# A minibinder against ferrous iron transport protein A

The starting design was a 69-residue minibinder that met its target, ferrous iron transport protein A from Bacillota, with a helix and a three-stranded sheet.

Target sequence: MHHADTVTPENCHTHSAGGPRVPLSFVRAGKEATVQSVSGKDETKRFLGSLGLVEGAHVCVISEMNGDVIVKVKGTRVAISKSMARRVMTV

Starting binder sequence: QEEAIELLKKYLLKIFDEDESYQVDEDSKWYLKRAWLFSDDDETFLGADFERKDDEGIERFTVIINLNQ

Predicted structure:
Amino acid sequence: MHHADTVTPENCHTHSAGGPRVPLSFVRAGKEATVQSVSGKDETKRFLGSLGLVEGAHVCVISEMNGDVIVKVKGTRVAISKSMARRVMTV
Amino acid sequence: QEEAIELLKKYLLKIFDEDESYQVDEDSKWYLKRAWLFSDDDETFLGADFERKDDEGIERFTVIINLNQ
Repeated sequence: MHHADTVTPENCHTHSAGGPRVPLSFVRAGKEATVQSVSGKDETKRFLGSLGLVEGAHVCVISEMNGDVIVKVKGTRVAISKSMARRVMTV
Repeated sequence: QEEAIELLKKYLLKIFDEDESYQVDEDSKWYLKRAWLFSDDDETFLGADFERKDDEGIERFTVIINLNQ
């Protein structure tokens, strides 16, 4: 029984109900967040949506450094600069 | 063009060095699947999708970096 040794060493955990609404850039490594909204021009929203960053999506923050984040969404790793990550609001 | 590639390399080096040092060997081939520039709120961003295929599977990686930094 060798399981759970894979790529999620940060122990991404389901958040509790009633958590505050925060930008993705504020989510700590090891936390899962649910996308509440994405701001920006239509092109920006379309691009982030093509990565799976749409309302209701679950996003696991794997690493955080100075507001820049590496997340996992839809099985893909995405590295996002702080200024873009702040446009994704989460709960 | 060349300046954007250098910025991308520096950003990727910081990100990839977290887990496993990527050797200069360069036999791993990351294919750029798509990239574009876009502007939002007076900031310019580079988005790029990469894939790497080997005998064991496919890895995907996307970056979105602020070029105004």

The binder's third strand ran along a target strand, with Thr62 and Ile64 making backbone hydrogen bonds to target Arg77, Ala79 and Ser81. On one side, binder Trp36, Phe38 and Phe45 covered a helical surface that included target Phe47 and Met84, and binder Asp40 formed a salt bridge with target Arg87. On the other, the binder's helix lay over target Asp68 and Ile70.

All structures and binding effects described here were computed, and none is an experimental finding. Each step changed the best design so far, called the parent sequence.

## The paired strands and the surrounding sheet

The first step combined L37Y and I64T, and predicted affinity fell far below that of the parent sequence. Binder Leu37, on the first strand, had only grazed target Glu43, whereas Ile64 had rested against target Phe47, Ile80 and Met84. The variant could not be placed reliably on the target. A small, polar threonine was plausibly a poor match for that greasy patch, but the tyrosine may also have contributed. Both changes were dropped.

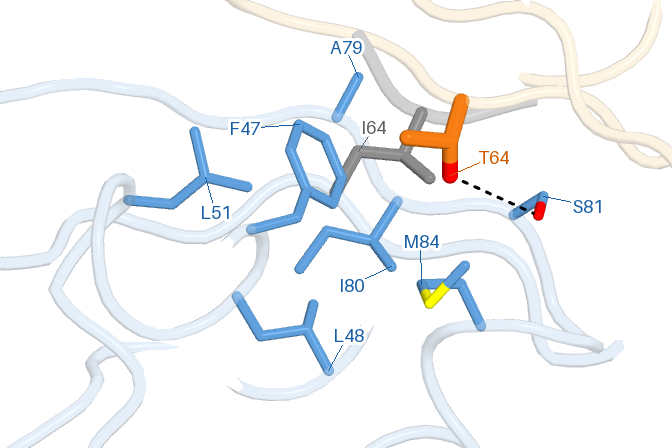
I64T near target Phe47, Ile80 and Met84, with the old side chain in gray, the new one in orange and target residues in blue. Throughout, dashed lines are the polar contacts of just the one model drawn; the text follows the consensus of the predictions, so the two can differ.

With Y22L and T62I, the binder was expected to hold the target more tightly than the parent sequence. In the loop after the binder's helix, Tyr22 had made no lasting contact, while leucine reached target Ile70. Binder Ile62 kept the strand pairing and threonine's contacts with target Leu51 and Val78, and added Thr76. Replacing a hydroxyl with hydrocarbon probably suited these largely nonpolar neighbors, although either change could have supplied the gain. Both were carried forward.

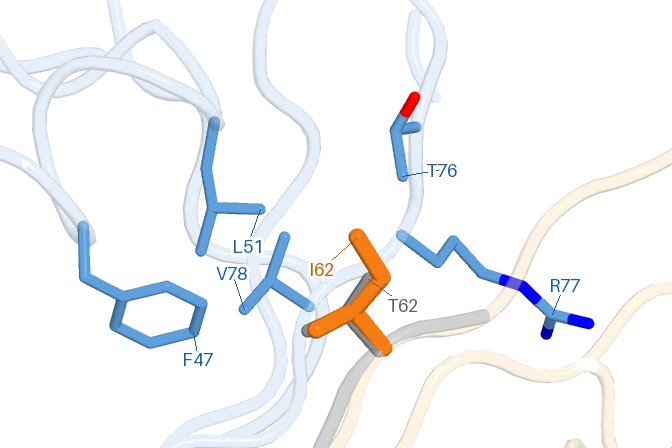
T62I beside target Leu51, Thr76 and Val78.

Variant D40G behaved in the model as a weaker binder. Asp40, on the binder's first strand, had hydrogen-bonded to target Thr44 and the Lys41 backbone, besides bridging to Arg87. Glycine kept only a backbone hydrogen bond to that arginine, which also lost contact with binder Phe45. This lone change suggested that the carboxylate was valuable in its polar site, though glycine may have loosened the strand as well. The aspartate stayed.

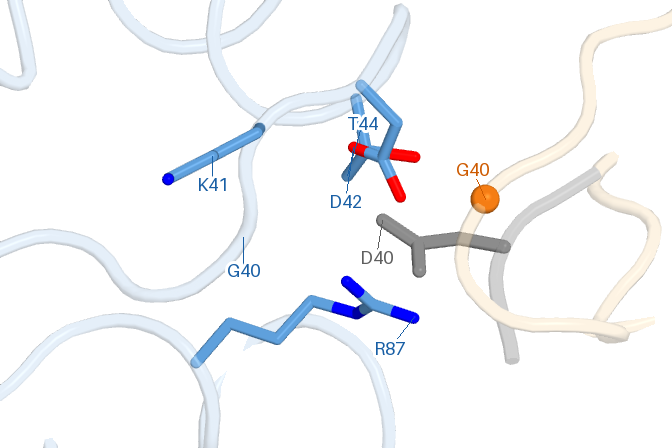
D40G among target Lys41, Thr44 and Arg87.

After F16L and F45M, computed affinity stood far below that of the parent sequence. Phe16, in the binder's helix, had touched target Ile70 and Ala79, and Phe45, on its second strand, had lain against target Met84 and Arg87. No dependable binding arrangement emerged for the variant. Removing a broad, rigid ring from each flank may have cost too much packing, but the two effects could not be separated, and neither change was kept.

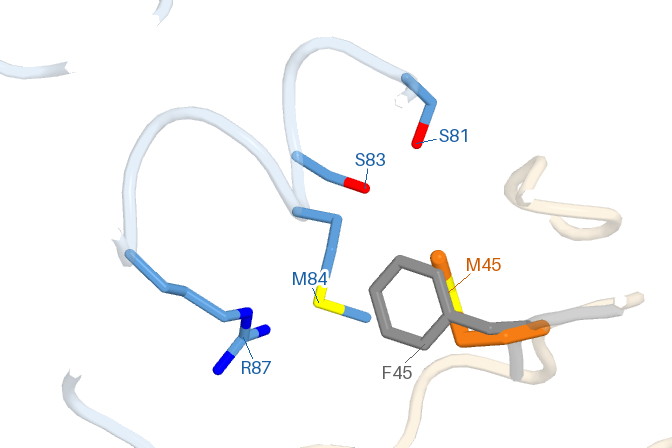
F45M near target Ser83, Met84 and Arg87.

The Q69K variant was predicted to bind as well as the parent sequence. Gln69, the binder's last residue, had only brushed target Lys82 and Ser83, and lysine found no regular partner. An exposed chain end presumably had little to gain or lose, and glutamine was retained.

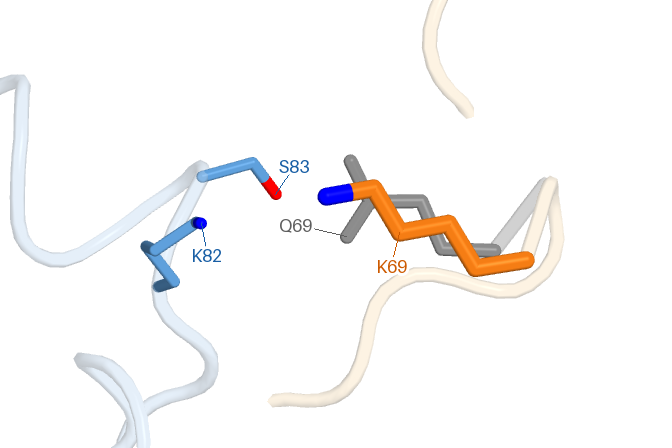
Q69K near target Lys82 and Ser83.

## Around the target's Phe47 and Met84

The variant carrying F45Y and I64R came out as a compromised binder in the prediction. Binder Tyr45 stayed against target Met84 and traded the Arg87 contact for a hydrogen bond to Ser83. Binder Arg64 preserved the strand pairing and touched target Phe47, but no longer Met84. Nearby, binder Trp36 lost target Phe47 and binder Phe38 lost target Met84. A long, charged side chain could well have unsettled this hydrophobic cluster. The pair was discarded.

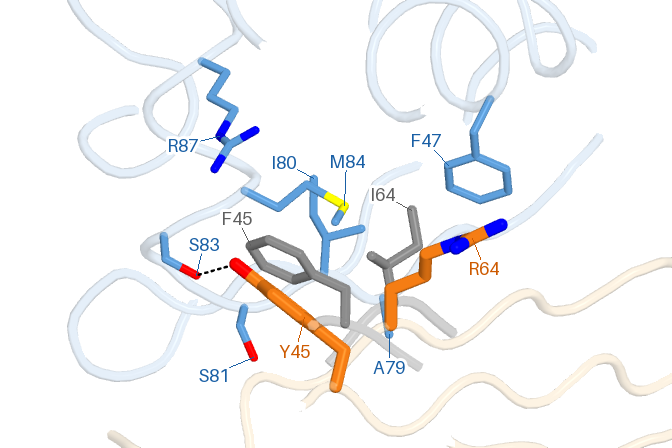
I64R and F45Y with target Phe47, Ser83, Met84 and Arg87.

Modelled affinity after E18Q and F45Y rose above that of the parent sequence. Glu18, in the binder's helix, had no persistent contact in the parent, whereas the neutral glutamine settled against target Met65. Binder Tyr45 again touched target Met84 and offered its hydroxyl to Ser83. The gain came despite the loss of a salt bridge between binder Glu43 and target Arg87. Neither change was isolated, but the result made arginine the likelier cause of the previous step's decline. Both changes joined the parent sequence.

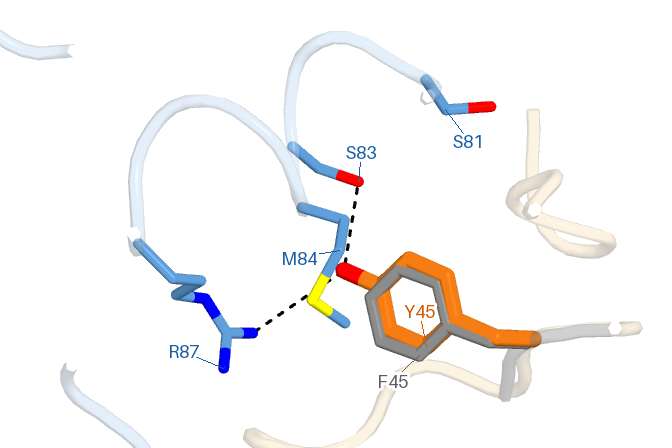
F45Y beside target Ser83, Met84 and Arg87.

The I64V variant was computed to bind about as tightly as the parent sequence. Valine, one carbon shorter, gave up target Met84 but kept Phe47 and the backbone hydrogen bonds to Ala79 and Ser81. A branched hydrophobic residue that favors strands seemed sufficient here, even without isoleucine's full reach. With nothing gained, Ile64 remained.

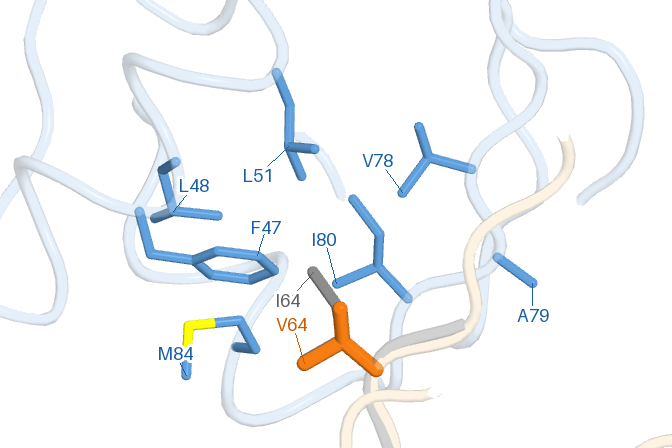
I64V facing target Phe47, Ile80 and Met84.

Together, F38Y and I62F gave a poorer binder in the model. On the binder's first strand, Tyr38 added target Glu43 and Phe47 to the existing Met84 contact. Binder Phe62 met the same target residues as isoleucine, Leu51, Thr76 and Val78, and kept the strand pairing. Binder Glu59 lost a salt bridge to target Arg77, but binder Asp41 gained one to target Arg87. The contacts did not readily explain the decline, though the larger side chains may have fitted less comfortably. Neither was adopted.

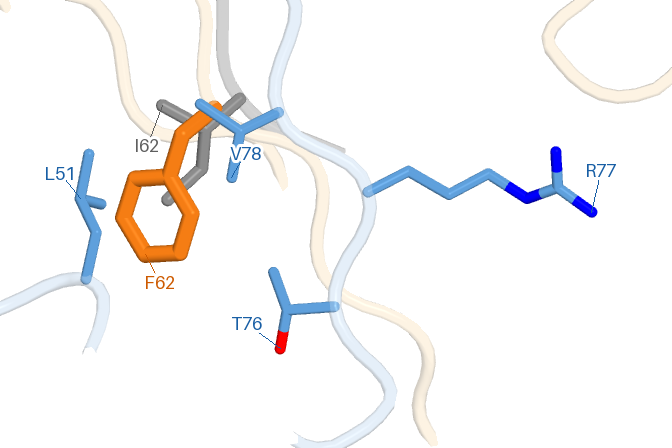
I62F against target Leu51, Thr76 and Val78.

After L22I and I64R, predicted affinity stood far below that of the parent sequence. Binder Leu22 had by now been lying against target Arg77, and isoleucine touched Ile70 instead. The binder's neighboring Asp19 and Ser21 lost their salt bridge and hydrogen bond to that arginine. Binder Arg64 remained strand-paired but exchanged target Phe47 and Met84 for Ile80. The result again suggested that charge was unwelcome at position 64, although the disturbed loop may have added to the damage. Both changes were left behind.

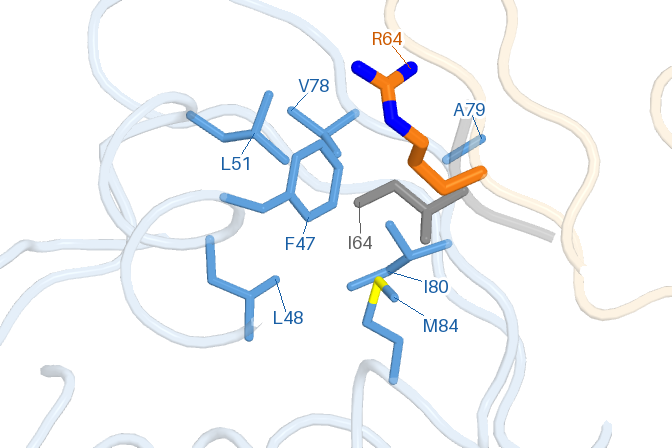
I64R near target Phe47, Ile80 and Met84.

## The binder's helix and its polar contacts

The variant with Y11F and I15V was expected to bind more tightly than the parent sequence. Binder Tyr11 had hydrogen-bonded to the backbone of target Ser81, whereas phenylalanine rested against target Asp68, Ala79 and Ser81. One helical turn along, Val15 kept isoleucine's contacts with target Ile70 and Ala79. Losing the hydroxyl and trimming its neighbor may have let the helix sit more snugly, though their shares were unknown. Both were carried forward.

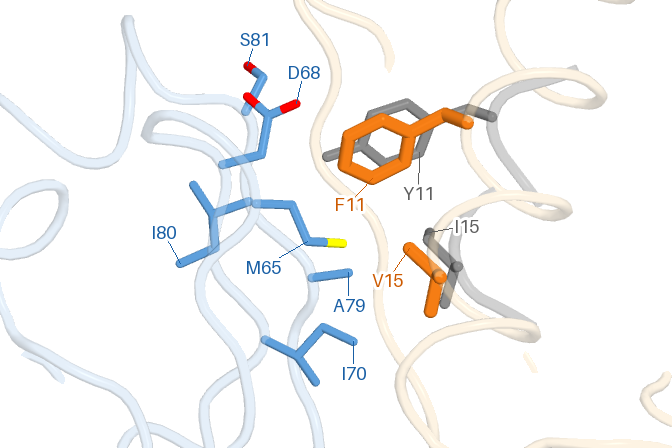
Y11F and I15V over target Asp68, Ile70, Ala79 and Ser81.

Combining Q18T and S21Q produced a weaker binder in the prediction. Binder Gln18 had hydrogen-bonded to target Ser63 and leaned on Met65, and threonine, probably too short, held neither. In the binder's loop, Gln21 touched target Ile70 and bonded to Arg77 through its backbone, replacing serine's side-chain bond. The helix also seemed to shift, since binder Phe11 lost target Ala79 and Ser81, and binder Lys14 lost its salt bridge to target Asp68. The parent sequence stood.

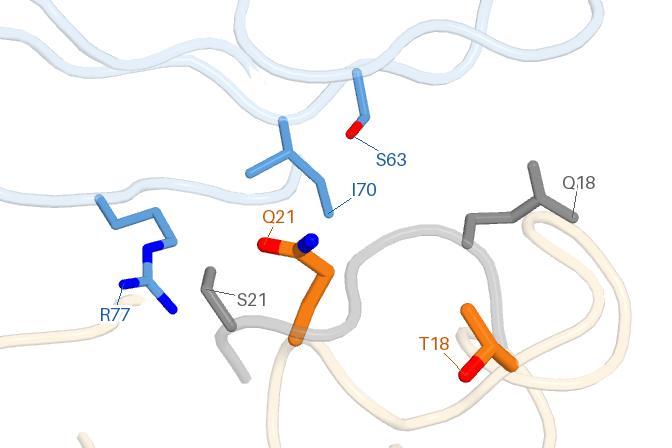
S21Q and Q18T with target Ser63, Ile70 and Arg77, the old binder laid onto the new pose.

Computed affinity after F11L and D40S was far below that of the parent sequence. Binder Leu11 kept none of the ring's contacts, and elsewhere on the helix Lys14, Val15 and Gln18 lost target Asp68, Ala79 and Met65, respectively. Binder Ser40 could hydrogen-bond to target Thr44 and Arg87, but lacked the salt bridge and the Lys41 contacts. Weakening two separate anchors at once probably accounted for the size of the drop. Neither change was kept.

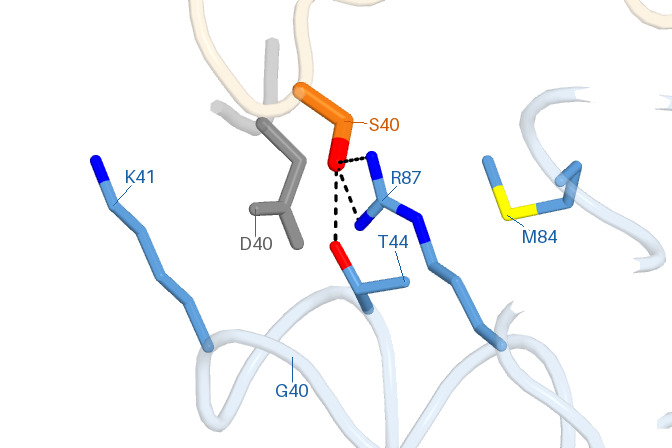
D40S beside target Lys41, Thr44 and Arg87.

## The margins of the sheet

With Y45H and R60H, the binder was predicted to match the parent sequence. Binder His45 retained target Met84 but lost Ser83, against which binder Asn66 now rested. On the binder's third strand, His60 only skimmed target Thr76 and Arg77, as arginine had. A ring against Met84 therefore seemed to matter more than the tyrosine's hydrogen bond. The pair was not taken up.

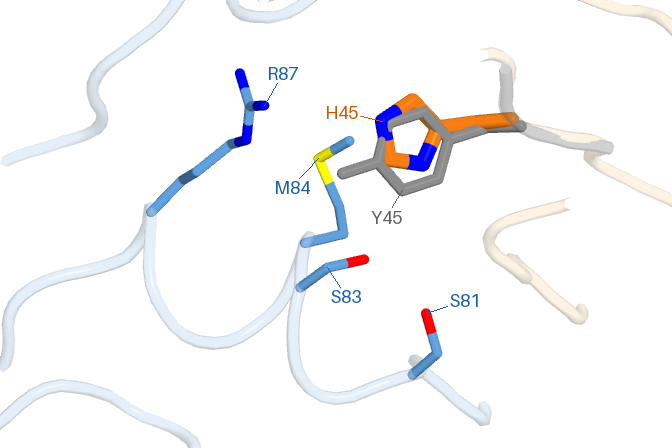
Y45H near target Ser83 and Met84.

Variant E59D behaved in the model as a binder equivalent to the parent sequence. Glu59, on the binder's third strand, had only a marginal contact with target Arg77 in this parent, and the shorter aspartate had no consistent one. Evidently little depended on that contact, and glutamate stayed.

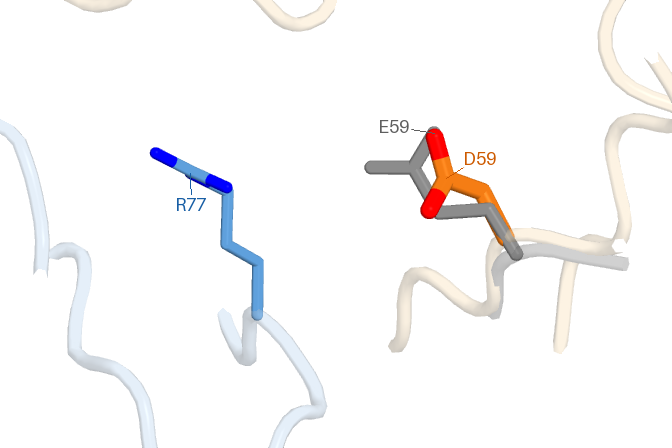
E59D near target Arg77.

Predicted affinity after I65L stood above that of the parent sequence. Both isoleucine and leucine at this third-strand position merely grazed target Ser81, so direct contact did not explain the gain. Next door, however, binder Ile64 picked up target Val78 and recovered a backbone hydrogen bond to Ser81, while binder Phe11 lost its contact with that serine. Leucine may have acted indirectly, by adjusting how the strand sat. The change was kept.

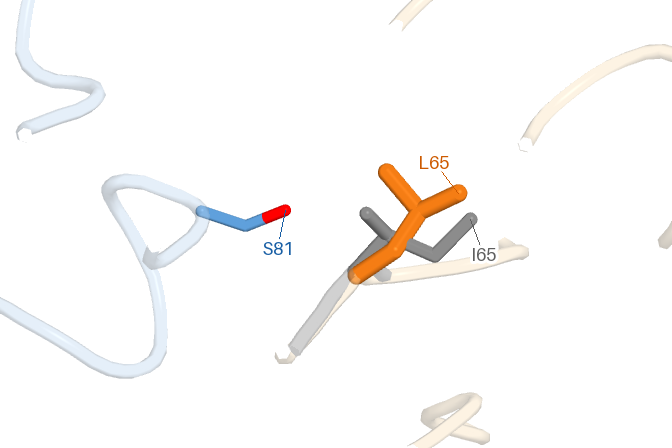
I65L near target Ser81.

## The complex as a whole

The best design carried Y11F, I15V, E18Q, Y22L, F45Y, T62I and I65L. It was predicted to bind far better than the starting design, with a confidently modelled interface.

Final binder sequence: QEEAIELLKKFLLKVFDQDESLQVDEDSKWYLKRAWLFSDDDETYLGADFERKDDEGIERFIVILNLNQ

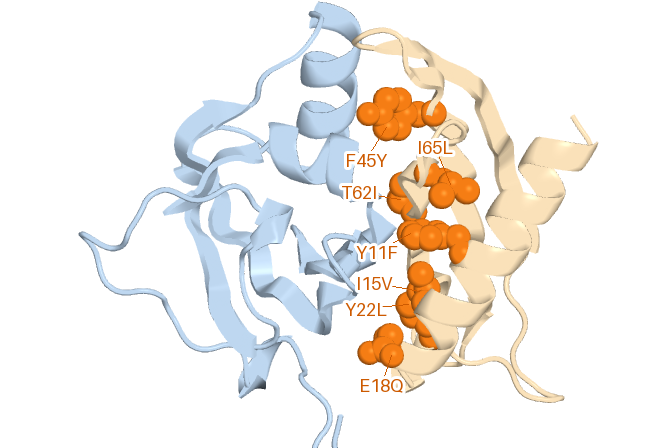
The final complex, with the target in pale blue, the binder in pale orange and side chains that differ from the start as orange spheres.

The predictions favored a binder strand paired with target Arg77, Ala79 and Ser81, with branched hydrophobic side chains at binder positions 62 and 64 facing target Phe47, Leu51 and Val78. Isoleucine served at both, valine was tolerated at 64, and leucine helped at 65. Around this strand, the favored design placed rings at binder positions 36, 38 and 45 over target Phe47 and Met84, and an aspartate at 40 between target Lys41, Thr44 and Arg87.

On the other flank, the predictions favored binder Phe11 and Val15 over target Ala79, Gln18 reaching target Ser63 and Met65, and Leu22 beside target Arg77. Binder Lys14 and Asp19 supplied charges complementary to target Asp68 and Arg77. The substitutions tried at binder positions 59, 60 and 69 made little difference.

The clearest thing to avoid was removing the binder's Asp40 side chain. The predictions also leaned against polar or charged residues at 64, nonaromatic replacements at 11, 16 and 45, a shorter side chain at 18, and added bulk at 38 and 62, although each of those warnings came from paired changes.